# A nanobody against an invasion associated locus B family protein

The target was an invasion associated locus B family protein from Pelagibacterium: MVVAATAVFASSPAAFAATNLGTFDFWTAWTDTDNSGKICYVSSTPQTSEPGNVNRGDIHFIVTRRPTNPNEVATIVGYPIHETQANASASVDGRSYPMVTQGEAGWLASIEDESGFVGAMRAGATMVVRATSQRGTNTVDTYSLRGVTAALNKIAQECS

The starting binder was a nanobody (VHH): QVQLQESGGGLVQAGGSLRLSCTTSGFRILFSTVSWFRQAPGEEREFVGAIRGIDGKTDYADSVKGRFTISRDNAKNTFYLQMNSLKTEDTAVYYCAKGLPKLGARDPEDYDYWGQGTQVTVSS

In silico complex, binder last:
Amino acid sequence: MVVAATAVFASSPAAFAATNLGTFDFWTAWTDTDNSGKICYVSSTPQTSEPGNVNRGDIHFIVTRRPTNPNEVATIVGYPIHETQANASASVDGRSYPMVTQGEAGWLASIEDESGFVGAMRAGATMVVRATSQRGTNTVDTYSLRGVTAALNKIAQECS
Amino acid sequence: QVQLQESGGGLVQAGGSLRLSCTTSGFRILFSTVSWFRQAPGEEREFVGAIRGIDGKTDYADSVKGRFTISRDNAKNTFYLQMNSLKTEDTAVYYCAKGLPKLGARDPEDYDYWGQGTQVTVSS
């Protein structure tokens, strides 16, 4: 009697959610694959969001490690961002970095700032994202940076 | 720019299975939720299910939960709807749509971009 333990591959490799690599206080590390290849990213949600009495989509801050860019900084604010008000920003411990936006997402305005911004995240305690909705509502989303260094170290090891 | 294209529809007998595909371009998957809706003749579009880009978490309408599964292949920019244990009431045009990265958004108005649809017909 032969017991064949066949690992039956799923008929669709895309049936899997992103793989959780661990939660480090307020930051969760993930790995996935996209058309640039294997990627890893860390994500968090705000501890507070103002104004609080509004209907928004989910709010995230994300740092993605890609083969061509180890520090892609992005945020998702959960609403259509104002197309003509260029006032979106991310700040760490009071130092502010302007962002460019498209749809519901924002990135640092200067790609040259990404490495320094991530360094500030590792050293800092609090990060604040500000943006304005298409209707003109100004939002302030406050994140804890506790755990971000551990999460970033995890993705650097996984996506080396 | 943003494009969604459904495929894989057809005729299937009740109790059977079918897999639909939604090929996408022009947007970043991490920053989006992709949903499946369906519309039977004379009816409004009905939420079927969604997958959130940031973590791959899914949401399903009660009428399909346990029978339908949404998945993705990010390398191919493609989303799938696996439909099992099909019933005649599943007969509809199925649409994929892209919206904000929000799970729990079940209203067609939450979605900005739509595919052209693919017909699924379940015969008894």

Residues are numbered sequentially along each chain, not by an antibody scheme. All structures and binding outcomes came from computed models of the complex, and none was measured.

## The site

The nanobody lay across the target's strands and adjoining loops. CDR1 and CDR2 covered a largely hydrophobic surface that included target W30, Y41, I62, I76 and W107, while CDR3 reached the loops around target N55 and E104. Salt bridges formed with target D32, D58, E72 and E104.

Each mutant was made from, and compared with, the best design so far, called the template.

## R52K/L103K

Binder R52 in CDR2 formed a salt bridge with target D58, which L103 in CDR3 only grazed. Changing both to lysine decreased predicted affinity. The mutant had no reliable pose from which to read contacts. Lysine may have been a poor substitute for arginine's broad guanidinium group, but the two substitutions could not be judged separately.

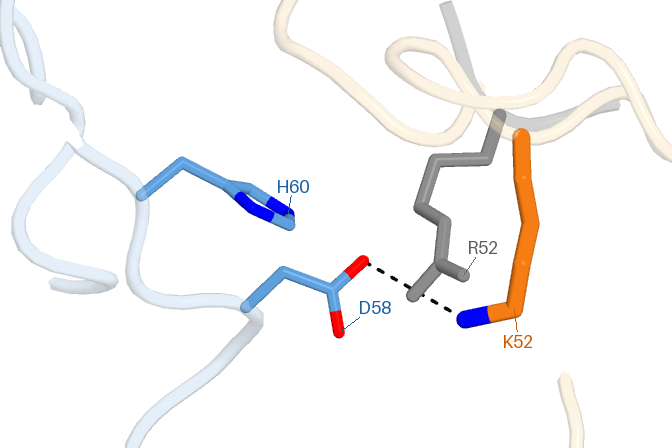
R52K beside target D58 and H60, with the old side chain gray, the new one orange and target residues blue. Here and below, any dashes link polar atoms that lie close in one sampled model; a bond that most other predictions lack is treated as absent in the text.

## D55W

Binder D55 in CDR2 rested against target W30. With tryptophan in its place, the mutant ranked lower and could not be positioned confidently. Two indole rings can stack, but there may have been too little room here.

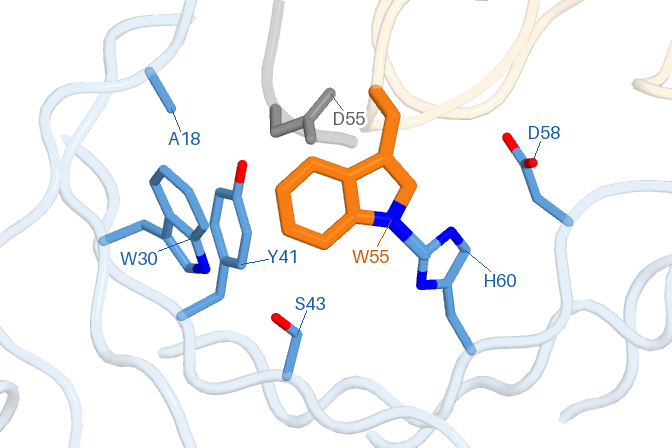
D55W with target W30, Y41 and H60.

## F31V

In CDR1, binder F31 sat among target I62, A74, I76, A105 and W107. Valine at this position weakened the modelled interaction and left the pose uncertain. Its short side chain probably covered less of this hydrophobic patch.

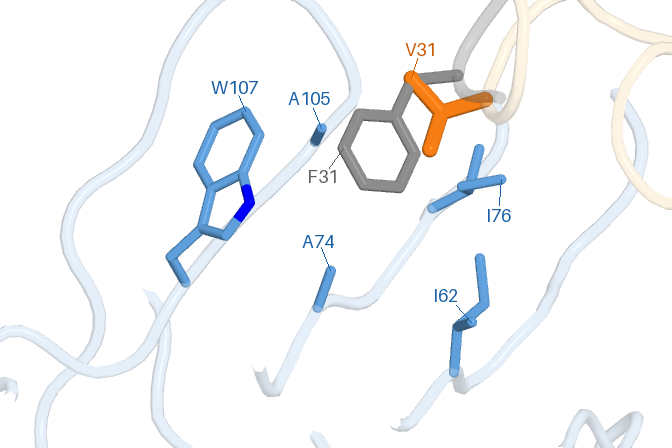
F31V among target I62, A74, I76, A105 and W107.

## S32Q

The next CDR1 residue, S32, had no persistent contact with the target. Glutamine was predicted to be deleterious, and no dependable pose emerged. The contacts did not explain this result.

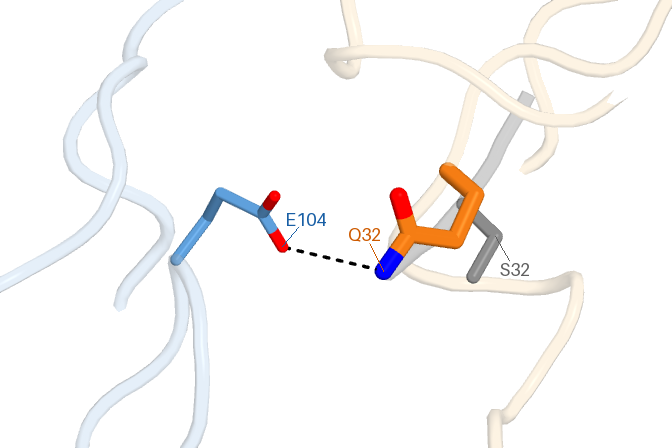
S32Q shown with target E104.

## R28K

Binder R28 in CDR1 made a salt bridge with target E72. When it became lysine, predicted affinity decreased. The new contacts were unresolved, but since the charge was preserved, arginine's reach or hydrogen-bonding geometry may have mattered.

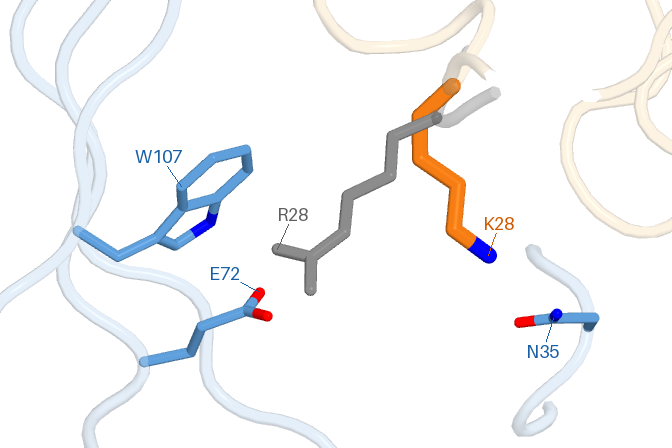
R28K with target N35, E72 and W107.

## K102I

In CDR3, binder K102 hydrogen-bonded to target N55 and lay against target G57. The isoleucine mutant ranked lower, with no trustworthy placement. Isoleucine's branched side chain cannot form hydrogen bonds, which probably suited this polar loop poorly.

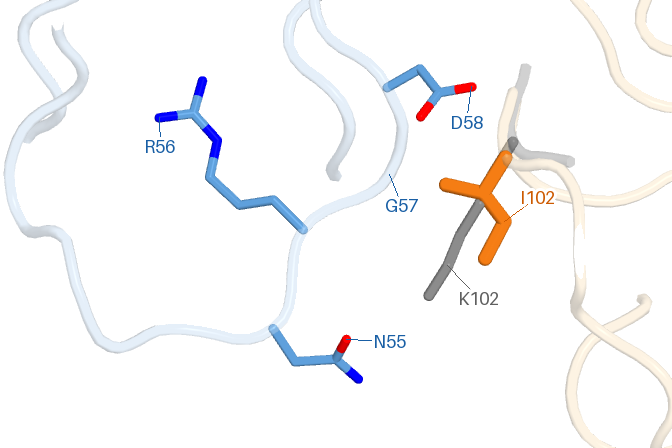
K102I beside target N55, R56, G57 and D58.

## D55E

This substitution lengthened binder D55, the neighbour of target W30, by one methylene group while keeping its charge. The modelled interaction got weaker, and its geometry was unclear. Negative charge alone was apparently insufficient, and side-chain length may have counted.

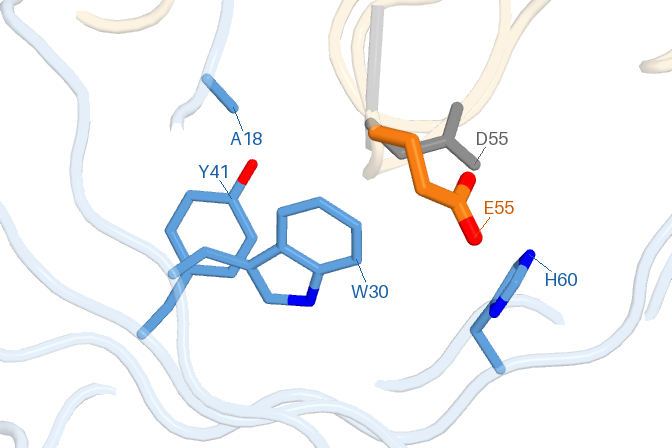
D55E with target A18, W30, Y41 and H60.

## F31Y/A105R

Binder F31, on the hydrophobic patch around target I62 and I76, gained a hydroxyl group. Binder A105, a CDR3 residue without a lasting target contact, became arginine. Together they were predicted to be deleterious, and the complex had no well-defined arrangement. Burying a hydroxyl without a partner is costly and could explain the loss, although F31Y was not tested alone.

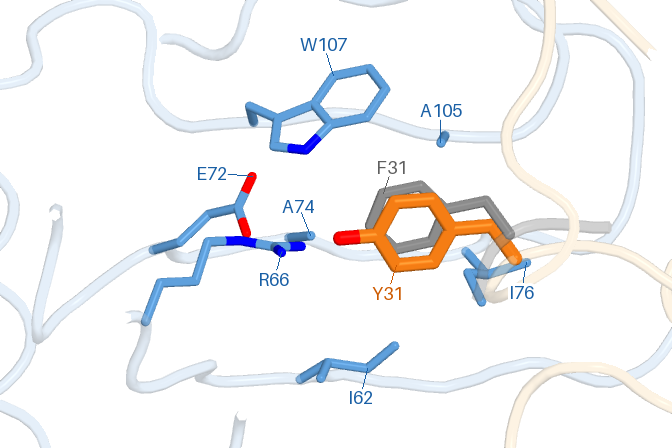
F31Y among target I62, A74, I76 and W107.

## D55R

Arginine reversed the charge of binder D55, next to target W30. Predicted affinity decreased sharply, and no convincing pose was found. All three replacements at this position were larger than aspartate, suggesting limited space, and the positive charge may have added a further penalty.

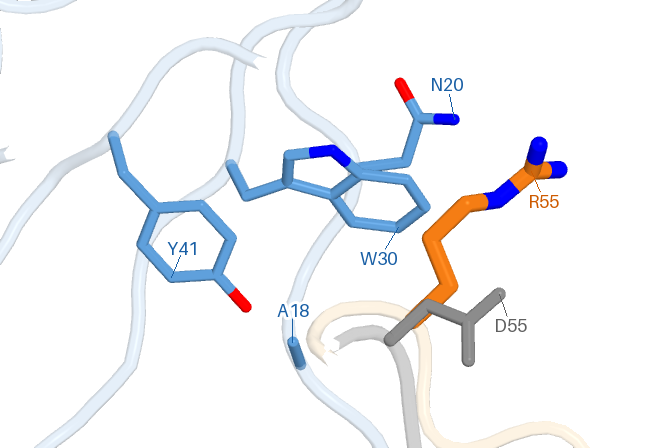
D55R laid onto the template's pose, with target A18, N20, W30 and Y41.

## R52S

Binder R52, the salt-bridge partner of target D58, was shortened to serine. This mutant ranked lower, and its binding mode remained uncertain. Serine is uncharged and could not have kept the bridge. Taken with the earlier lysine double mutant, this suggested a preference for arginine.

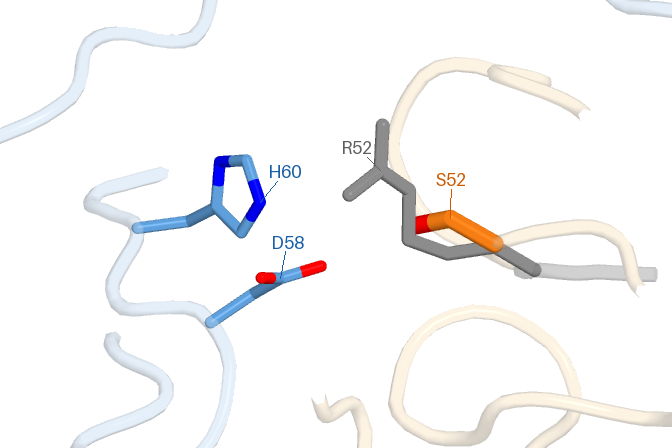
R52S beside target D58 and H60.

## I54W

Binder I54 in CDR2 nestled against target Y41, H60 and I62, and its backbone hydrogen-bonded to that tyrosine. Tryptophan made the modelled interaction weaker. No reliable structure showed why, but the bulky ring may have crowded a spot that accommodated isoleucine.

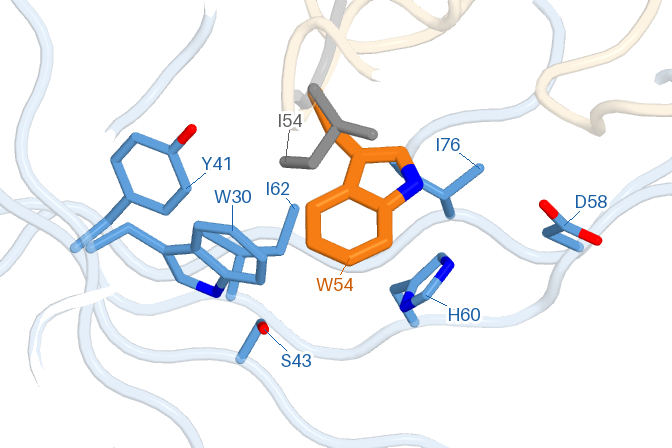
I54W among target W30, Y41, H60 and I62.

## F31I

Isoleucine replaced the ring of binder F31, on the patch between target I62 and W107, with an aliphatic branch. Predicted affinity decreased, again without a settled pose. As with valine, hydrophobicity alone seemed insufficient, pointing to phenylalanine's size and flat shape.

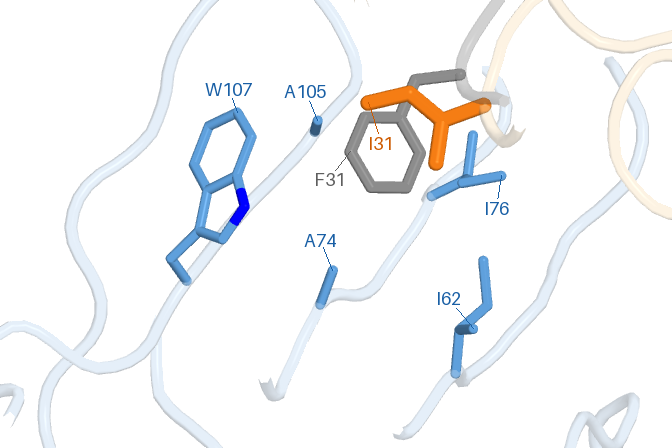
F31I among target I62, A74, I76, A105 and W107.

## P101N

In CDR3, binder P101 lay against target I76 and E104. With asparagine here, the mutant ranked far higher and replaced the starting design as the template.

N101 kept the contact with target I76, formed a backbone-to-backbone hydrogen bond with target D58, and made a backbone hydrogen bond to target E104. Binder L100 also came into contact with target P80. Proline restricts the main chain and lacks an amide hydrogen, so removing it plausibly let the loop adjust and bond through its backbone. Whether asparagine specifically was needed remained untested.

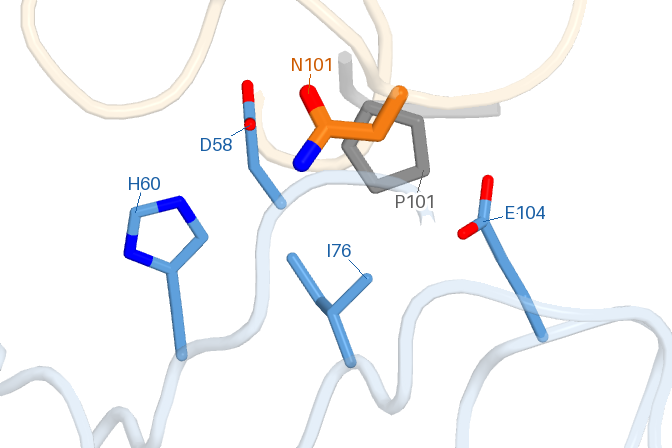
P101N with target D58, H60, I76 and E104.

## A105R/E109D

On the P101N template, neither A105 nor E109 in CDR3 touched the target consistently. Changing them to arginine and aspartate, respectively, increased predicted affinity, and both substitutions were carried forward.

Binder R105 hydrogen-bonded to target N55, while D109 still had no regular partner. Binder K102 exchanged its hydrogen bond to target N55 for a salt bridge with target D58. In the framework, A75 gained contact with target T33, and binder N74 lost its hydrogen bond to target D32. The rearranged polar network may explain the gain, but neither substitution was isolated. A105R had also appeared in the lower-ranked F31Y mutant, so it did not guarantee improvement.

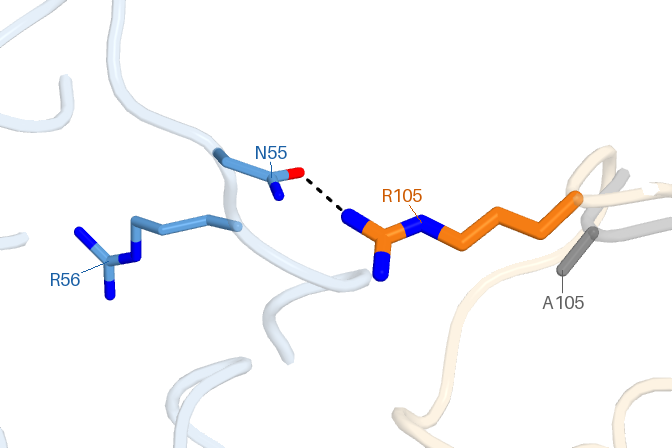
A105R beside target N55 and R56.

## G53L/L100W

In the new template, G53 in CDR2 only brushed target Y41, while L100 in CDR3 rested on target Y79, P80 and E104. They became leucine and tryptophan, respectively. The modelled interaction got much weaker, and the template was retained.

Binder L53 made only glancing contact with target D32 and Y41. Binder W100 left target Y79 and P80 and lay against target G103, E104 and A105. Elsewhere, binder I29 met target D34, and binder N77 and N101 gained hydrogen bonds to target N35 and H60, respectively. However, binder I54 lost its packing against target Y41, and binder A75 lost both packing and a backbone hydrogen bond with target T33. The added bulk probably shifted the nanobody into a poorer fit, though either substitution could have been responsible.

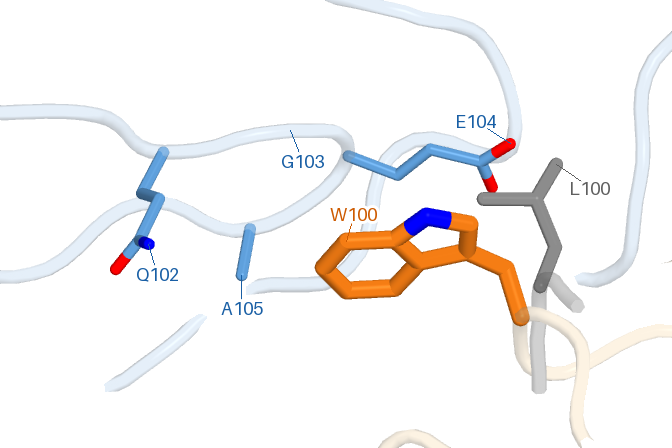
L100W with the old binder laid onto the new pose, beside target Q102, G103, E104 and A105.

## The final design

The best design carried P101N/A105R/E109D: QVQLQESGGGLVQAGGSLRLSCTTSGFRILFSTVSWFRQAPGEEREFVGAIRGIDGKTDYADSVKGRFTISRDNAKNTFYLQMNSLKTEDTAVYYCAKGLNKLGRRDPDDYDYWGQGTQVTVSS

It ranked far higher than the start, and its interface was predicted with moderate confidence.

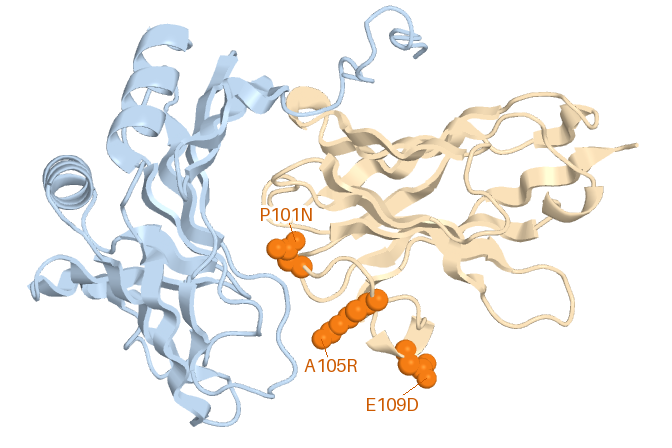
The final complex, with the target pale blue, the binder pale orange and the side chains changed by P101N/A105R/E109D as orange spheres.

## What this target wants from a binder

Over the target's strands, the predictions favored closely fitted side chains: phenylalanine at binder position 31 on the hydrophobic patch, isoleucine at 54 against target Y41, and a short aspartate at 55 beside target W30. They also favored arginines at binder positions 28 and 52, paired with target E72 and D58.

Along the target's loops, they favored a polar CDR3 with its backbone available for hydrogen bonding. That meant asparagine rather than proline at 101, lysine at 102 near target D58, and arginine at 105 near target N55, accompanied by aspartate at 109.

The predictions argued against lengthening binder position 55, especially with a positive charge, and against enlarging 53 and 100 together. They also disfavored tryptophan at 54, glutamine at 32 and isoleucine at 102. Even conservative substitutions such as R28K and D55E lowered predicted affinity, suggesting that shape needs to be matched as well as charge.